# Designing a nanobody against an anti-sigma factor antagonist

The target is an anti-sigma factor antagonist from Actinomycetes. The site considered here spans a helical surface and the loops beside it.

Target sequence: MQHDNGLTVSLQPHTSGPHLLVVAGDLDHHTTPRLRAALEEVKFGPDADLVIDLSGLTFCDSTGIATLVAAHQRAADAGAALFLAGLDADIARVFQIMGLDQLLSFYDSPEEAVRALSE

Starting nanobody (VHH): QWQLVESGGGLVQAGGSLRLSCTASGFDFSDDFMGWYRQTAGNEREWVALIILDVFDFYADSVKGRFTISRDNAKNTVYLQMNSLKPEDTAVYYCTAVGADVERGRFTFYWGQGTPVTVSS

Computed backbone of the complex, before any changes:
Amino acid sequence: MQHDNGLTVSLQPHTSGPHLLVVAGDLDHHTTPRLRAALEEVKFGPDADLVIDLSGLTFCDSTGIATLVAAHQRAADAGAALFLAGLDADIARVFQIMGLDQLLSFYDSPEEAVRALSE
Amino acid sequence: QWQLVESGGGLVQAGGSLRLSCTASGFDFSDDFMGWYRQTAGNEREWVALIILDVFDFYADSVKGRFTISRDNAKNTVYLQMNSLKPEDTAVYYCTAVGADVERGRFTFYWGQGTPVTVSS
């Protein structure tokens, strides 16, 4: 069985509240096209926020980070929130060193991120 | 062998402007993250600005609207234009670059030696 380059991306069925995108594996220049494709199916708007569940993310390079930043900018331009949830502590430390913790919203779990958007 | 060399620091009066430069050699950083940090005596380094893939530029709230980061990939140089300087901007300014360590799958931070900026009131 061929390894699917190490990334799975699943946009959950949407009924109400924020969209939920589940991302697992390695996010790098080989795998970012899969994430970008899923993100293009999200219609951001003032009532269409997004939570990205990164609890399964095992690796992220600069191309992967740029893809997440681009999604955040697209959400903000549309008046939507984009929250990141469940990021591994080692990867989160890299984001903090880069100053991305001042630009992006991080939560320990997708449940906490969804709760924050309900306030 | 890589190297980041900052320049352009100095003494300037409040309200003035400075332009910092950081030239990278030994590596091509055109597709990497580059940024600026600063450090005042007795404090940890503080993030100032970040530029990603020449497309996105971000700033700490304390400098937003006054500082502009840009890069010239032909010269492997990143710039920080600092306008409307305040005494609180006095610090040693460090250029940084972030590259992925492909062999270990982790980011590696590269730092310059720093260029001092003093803003007098």
């Amino acid at each position: 069985m061929q390894h699917d380059n190490g990334l799975t991306v699943s946009l959950q069925p949407h009924t109400s509240g924020p969209h939920l995108l589940v991302v697992a594996g390695d996010l790098d220049h080989h795998t970012t096209p899969r994430l970008r494709a899923a993100l293009e199916e999200v219609k951001f708007g003032p009532d269409a926020d997004l939570v990205i569940d990164l609890s399964g993310l095992t690796f992220c390079d600069s191309t992967g980070i740029a893809t997440l930043v681009a999604a955040h900018q697209r959400a903000a331009d549309a008046g939507a929130a984009l929250f990141l949830a469940g990021l591994d502590a080692d990867i989160a430390r890299v984001f903090q060193i880069m100053g991305l913790d001042q630009l992006l919203s991080f939560y320990d779990s997708p449940e906490e991120a969804v709760r924050a958007l309900s306030e | 062998q890589w190297q980041l060399v900052e320049s352009g620091g100095g003494l300037v009066q409040a309200g003035g402007s400075l332009r910092l430069s950081c030239t990278a050699s030994g590596f091509d950083f055109s597709d990497d993250f580059m940024g600026w940090y600063r450090q005042t005596a007795g404090n940890e380094r503080e993030w100032v600005a970040l530029i990603i893939l020449d497309v996105f530029d971000f700033y700490a709230d304390s400098v937003k609207g006054r500082f502009t980061i840009s890069r010239d990939n032909a010269k492997n140089t990143v710039y920080l234009q600092m306008n409307s300087l305040k005494p609180e901007d006095t610090a040693v300014y460090y250029c940084t670059a972030v590259g992925a360590d492909v062999e270990r799958g982790r980011f590696t931070f590269y730092w310059g030696q720093g260029t001092p900026v003093t803003v007098s009131s």

Residues are numbered sequentially along each chain, not by an antibody scheme. Every structure and outcome here is computed, not measured. Each trial makes substitutions in the best binder so far, the incumbent, and is compared with it.

## 1. What does F56W/V98I do to the starting design?

Prediction: It scores below the start, which remains the incumbent. Both substitutions enlarge hydrophobic side chains, in CDR2 and CDR3 respectively. Neither design can be placed reliably on the target, so contacts offer no explanation.

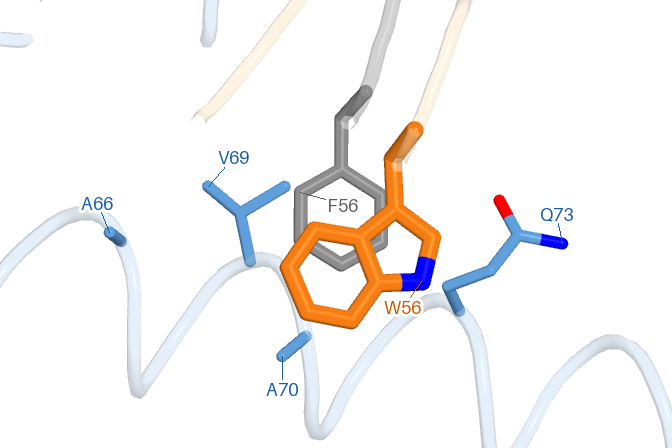
F56W beside target A66, V69, A70 and Q73, with the old side chain gray, the new one orange and target residues blue. These views use one predicted model apiece and draw its polar contacts as dashes; the text goes by what most predictions agree on, which may be fewer bonds.

## 2. How does D32L/G105K fare?

Prediction: It scores far above the start and becomes the incumbent. The binder now has a defined pose, in which K105 of CDR3 forms a salt bridge with target D26 and rests against target F59. Binder L32, in CDR1, makes no lasting contact. Lysine's charged tip and greasy stem make it the likelier contributor, though neither substitution is tested alone.

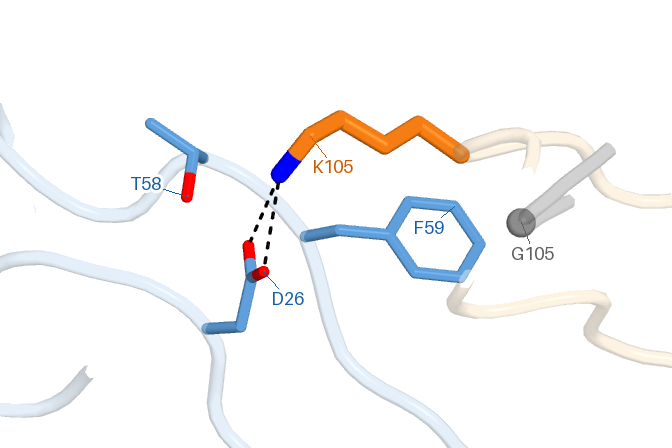
G105K with target D26, T58 and F59.

## 3. What follows from F33H/R106F/F109L?

Prediction: The variant is predicted to bind worse and is set aside. In CDR3, L109 keeps target I97 but loses V94 and M98, while H33 in CDR1 loses target D61. Binder position 106 only grazes target F59 either way. Thinner hydrophobic packing may be responsible, despite some gains elsewhere.

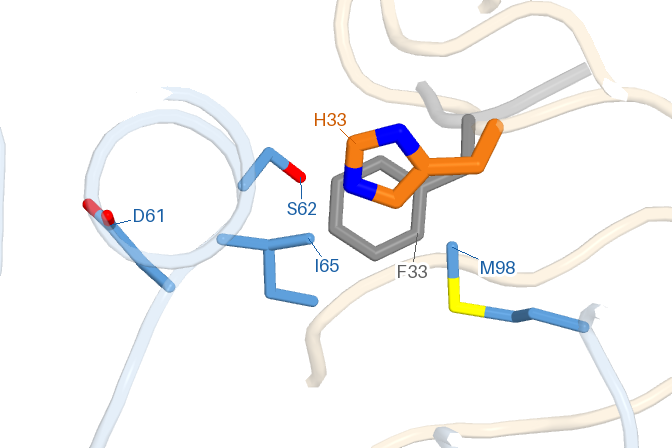
F33H with target D61, S62, I65 and M98.

## 4. What is the effect of F58H/R106E?

Prediction: It scores about level with the incumbent, which stays. In CDR2, H58 retains target L103 but gives up V69. Reversing the charge at binder position 106 appears tolerated, plausibly because that side chain hardly meets the target.

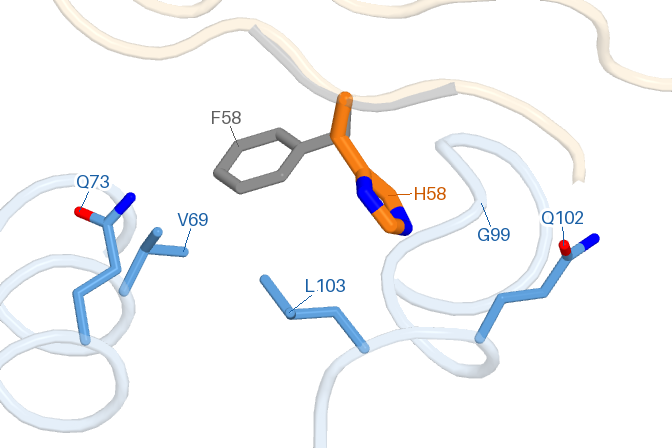
F58H near target V69, Q73 and L103.

## 5. How does L53Q/F58M/F107I compare?

Prediction: It is predicted to destabilize the complex and is dropped. In CDR3, I107 keeps target V94 but loses F59 and C60, and binder M58 loses target V69. In CDR2, Q53 exchanges packing against target A66 for a hydrogen bond to target T63, which may not repay the lost nonpolar contact.

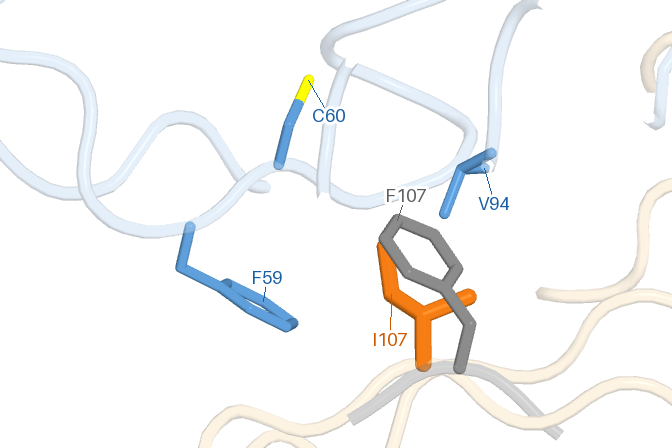
F107I with target F59, C60 and V94.

## 6. What happens with L32N/I52L/F107H?

Prediction: This design is predicted to bind better, and all three substitutions carry forward. Binder H107 still lays a ring against target F59 and V94, and adds a hydrogen bond to the backbone of target C60. In CDR2, L52 reaches target I65 as well as A66. Either change could help, whereas binder N32 has no consistent partner.

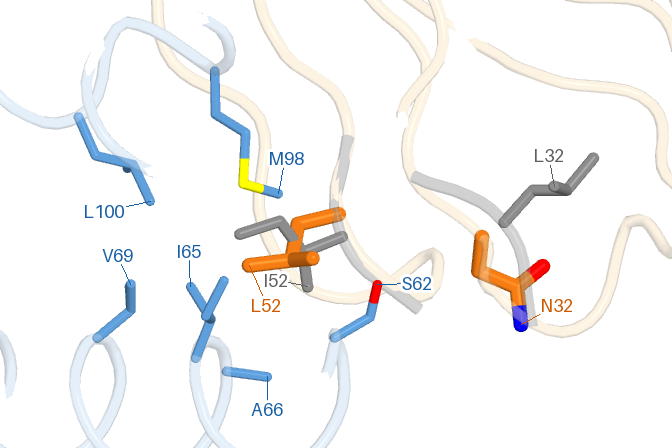
I52L and L32N with target S62, I65, A66 and V69.

## 7. What does F33A/A100F change?

Prediction: The pair is predicted to stabilize the complex and gives the new incumbent. In CDR3, A100 touched only target D61, while F100 also covers S62, I65 and V94. Binder A33 keeps its contact with target M98 despite its size. Removing one ring may make room for the other, but their effects are not separated.

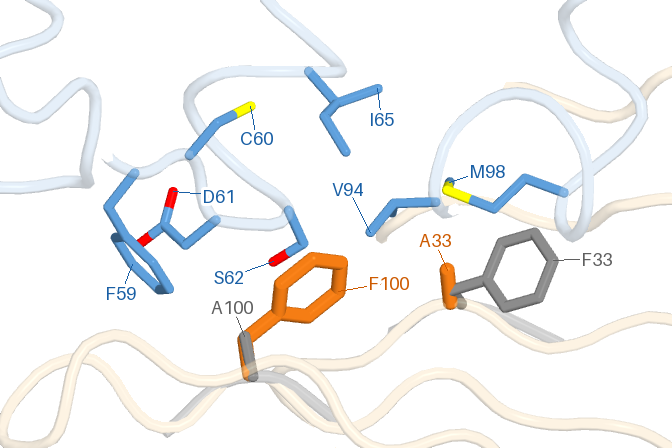
A100F and F33A with target D61, S62, I65, V94 and M98.

## 8. Where does F58N/R106K stand?

Prediction: It is roughly tied with the incumbent and is not adopted. Binder F58 lay against target V69, L100 and L103, whereas N58 merely brushes L103. Binder K106 stays peripheral. New contacts, from binder L52 to target M98 and binder F56 to target L103, may compensate.

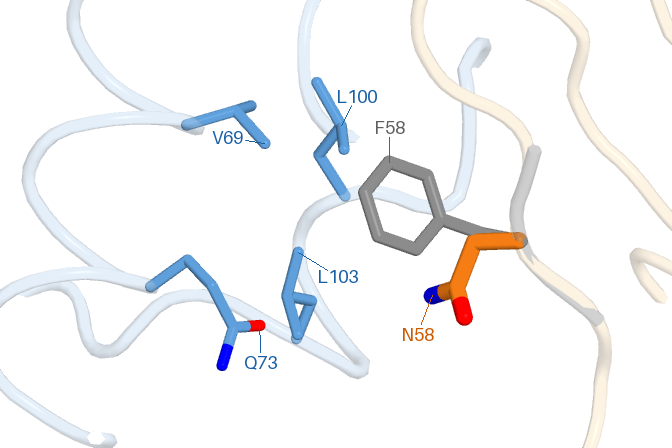
F58N with target V69, Q73, L100 and L103.

## 9. What comes of L53A/F56L?

Prediction: Modelled binding is essentially unchanged, and the incumbent stays. Binder A53 no longer reaches target S62 and T63. Binder L56 keeps target A66 but loses V69, A70 and Q73. This part of CDR2 seems to tolerate smaller nonpolar side chains.

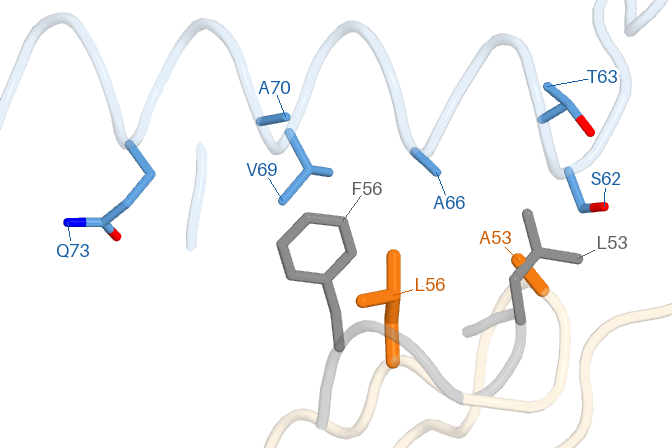
F56L and L53A with target S62, T63, A66, V69, A70 and Q73.

## 10. How does L53T/K105Y score?

Prediction: It scores far below the incumbent. Binder Y105 still touches target F59 and hydrogen-bonds to target D26, but the salt bridge is gone. Binder T53 loses target S62 and T63. Since alanine gave up those same contacts in trial 9 without evident cost, the missing positive charge is the likelier cause.

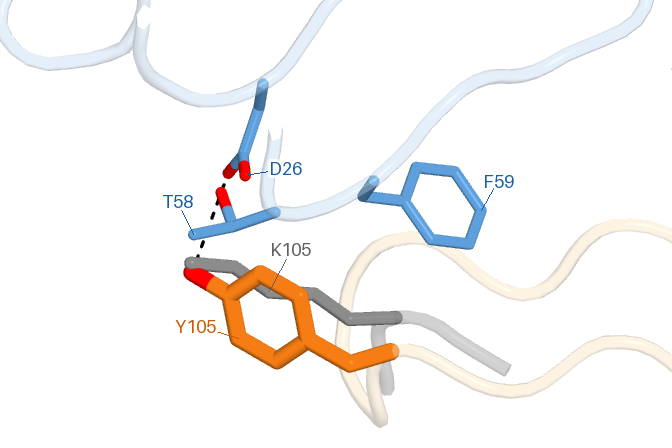
K105Y with target D26, T58 and F59.

## 11. What does L53K/F109T do?

Prediction: It is predicted to destabilize the complex greatly. The pose shifts, with binder K53 meeting target G99 instead of S62 and T63. Binder T109 loses target V94 and I97, and binder A33 and W47 both leave target M98. The new charge, the lost ring or both may disturb the hydrophobic fit.

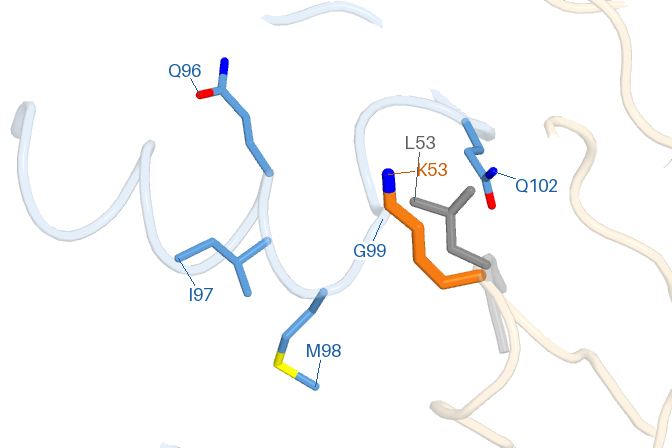
L53K near target I97, M98, G99 and Q102, with the old binder laid onto the new pose.

## 12. What is the outcome of F100N/D101F/F109W?

Prediction: The variant is predicted to bind far worse. Binder N100 hydrogen-bonds to target S62 but no longer covers target I65 and V94. Binder position 101 remains marginal, and W109 keeps target V94 and I97 while adding R93. Losing the F100 ring is therefore a plausible cause, though not an isolated one.

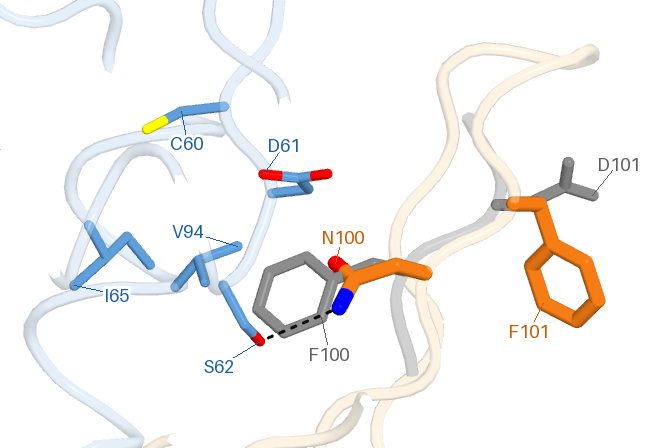
F100N and D101F with target D61, S62, I65 and V94.

## 13. How does R106K/T108Y/F109E turn out?

Prediction: It scores on a par with the incumbent, which is retained. Binder E109 loses target V94 but keeps I97 and forms a salt bridge with target R93, perhaps offsetting the lost ring. Its CDR3 neighbors K106 and Y108 have little or no contact with the target.

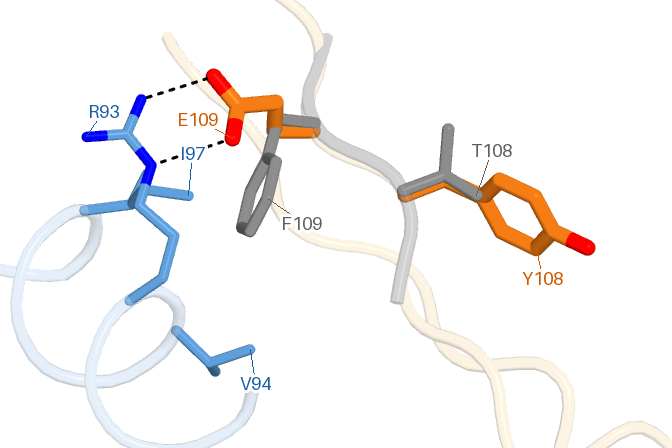
F109E and T108Y with target R93, V94 and I97.

## 14. What results from F56E/K105V/H107M?

Prediction: It scores far below the incumbent, and no reliable pose emerges. The substitutions remove the ring lying on target A66, V69, A70 and Q73, the charge paired with target D26, and the histidine bonded to target C60. Their shares in the decline cannot be told apart.

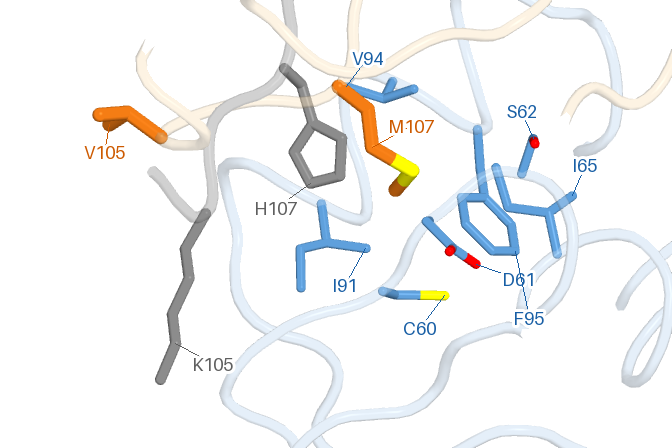
H107M and K105V with target C60, D61, I65 and V94.

## 15. What about D31G/F100G?

Prediction: The pair is predicted to destabilize the complex severely. In CDR1, G31 removes a negative charge close to target D61 but also a hydrogen bond to target S62. Binder G100 gives up packing on target D61, S62, I65 and V94. This echoes trial 12, although glycines may also loosen the loops.

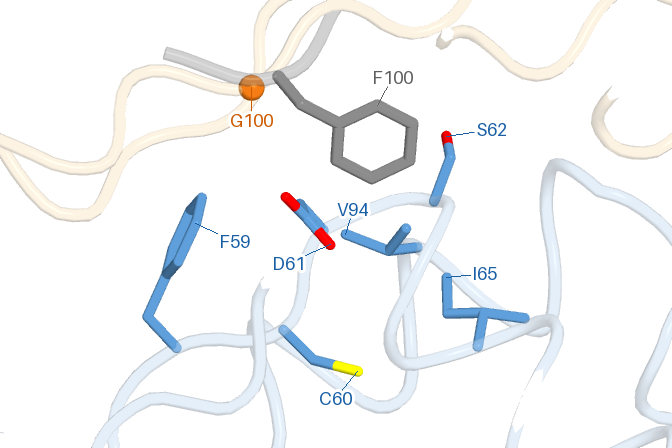
F100G with target F59, D61, S62, I65 and V94.

## 16. How does F56G/K105L perform?

Prediction: It is predicted to bind far worse, and its position on the target is uncertain. Glycine cannot replace the packing of binder F56 on the helix around target V69, and leucine cannot form a salt bridge with target D26. Either loss may contribute.

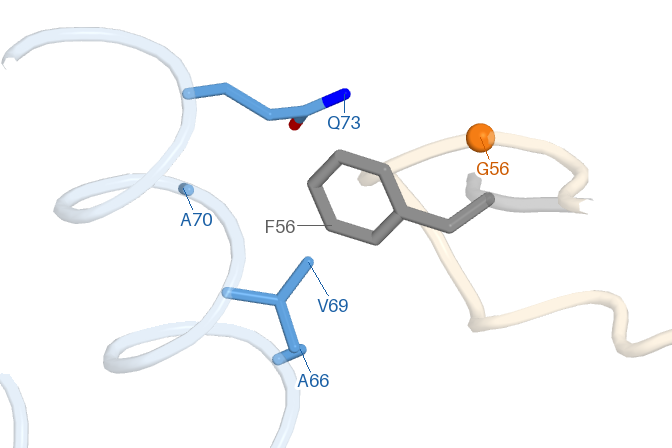
F56G with target A66, V69, A70 and Q73.

## 17. What effect does N32L/V98L have?

Prediction: It scores below the incumbent. Binder L98 packs against target V94 and M98, which valine only skimmed, while binder L32 has no steady partner. Meanwhile binder A33 loses target M98, and binder D31 loses its hydrogen bond to target S62. The added bulk may displace useful neighbors.

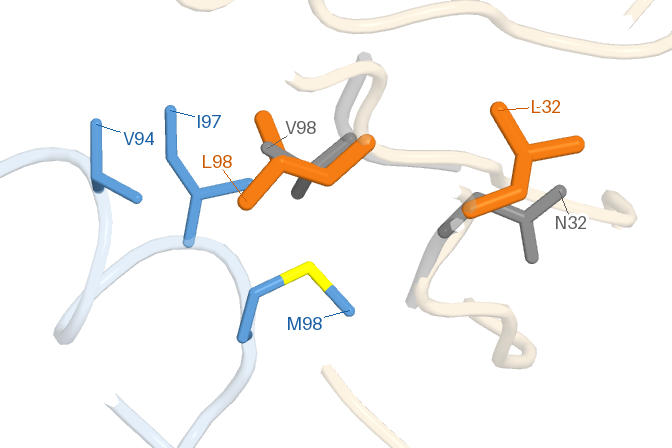
V98L and N32L with target V94, I97 and M98.

## 18. Where does K105D/F109Q land?

Prediction: It scores far below the incumbent. Binder D105 sets a negative charge beside target D26, presumably turning attraction into repulsion. Binder Q109 loses target V94, and binder H107 loses both target F59 and its bond to target C60. Glutamate at position 109 was tolerated in trial 13, so the charge reversal is the stronger suspect.

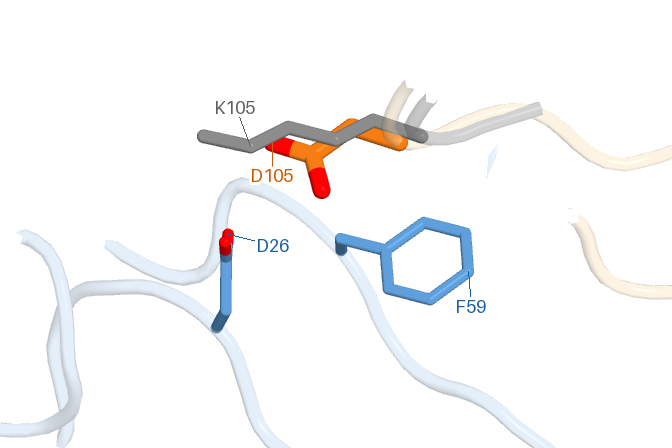
K105D with target D26 and F59.

## Which design comes out best?

The design from trial 7 scores far above the start and has a confidently predicted interface. Trials 2, 6 and 7 together give it D32N/F33A/I52L/A100F/G105K/F107H.

Final sequence: QWQLVESGGGLVQAGGSLRLSCTASGFDFSDNAMGWYRQTAGNEREWVALILLDVFDFYADSVKGRFTISRDNAKNTVYLQMNSLKPEDTAVYYCTAVGFDVERKRHTFYWGQGTPVTVSS

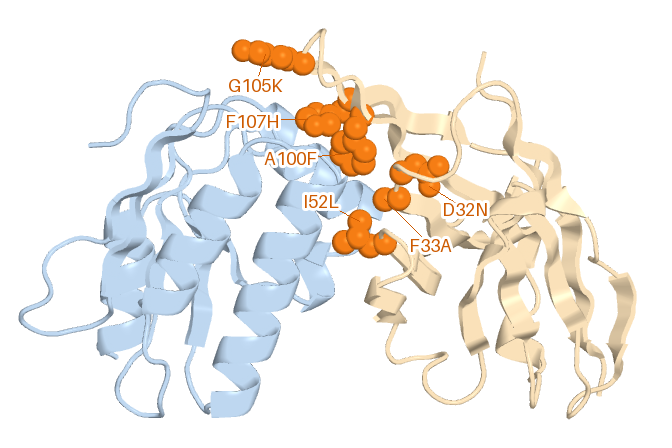
The final complex, with the target pale blue, the binder pale orange and side chains that differ from the start as orange spheres.

## What does this target want from a binder?

The predictions favor a CDR3 that combines a positive charge with well-placed rings: K105 against target D26 and F59, F100 over target I65 and V94, and H107 packing on target F59 and V94 while bonding to the backbone of target C60. Because substitutions always come in groups, these individual roles are inferences.

Nonpolar CDR2 residues, including L52 and F56, cover the target helix from I65 to Q73. Framework Y37 and W47, never varied here, hydrogen-bond to the backbone of target I97 and M98 respectively. Binder positions 58 and 106 look permissive, and position 109 appears to accept either phenylalanine on target V94 and I97 or glutamate paired with target R93.

The predictions disfavor a neutral or acidic residue at binder position 105, a small or polar one at 100, and extra bulk at 98. Glycine or glutamate at 56 and lysine at 53 also warrant caution, since they appear only in variants whose pose is lost or shifted.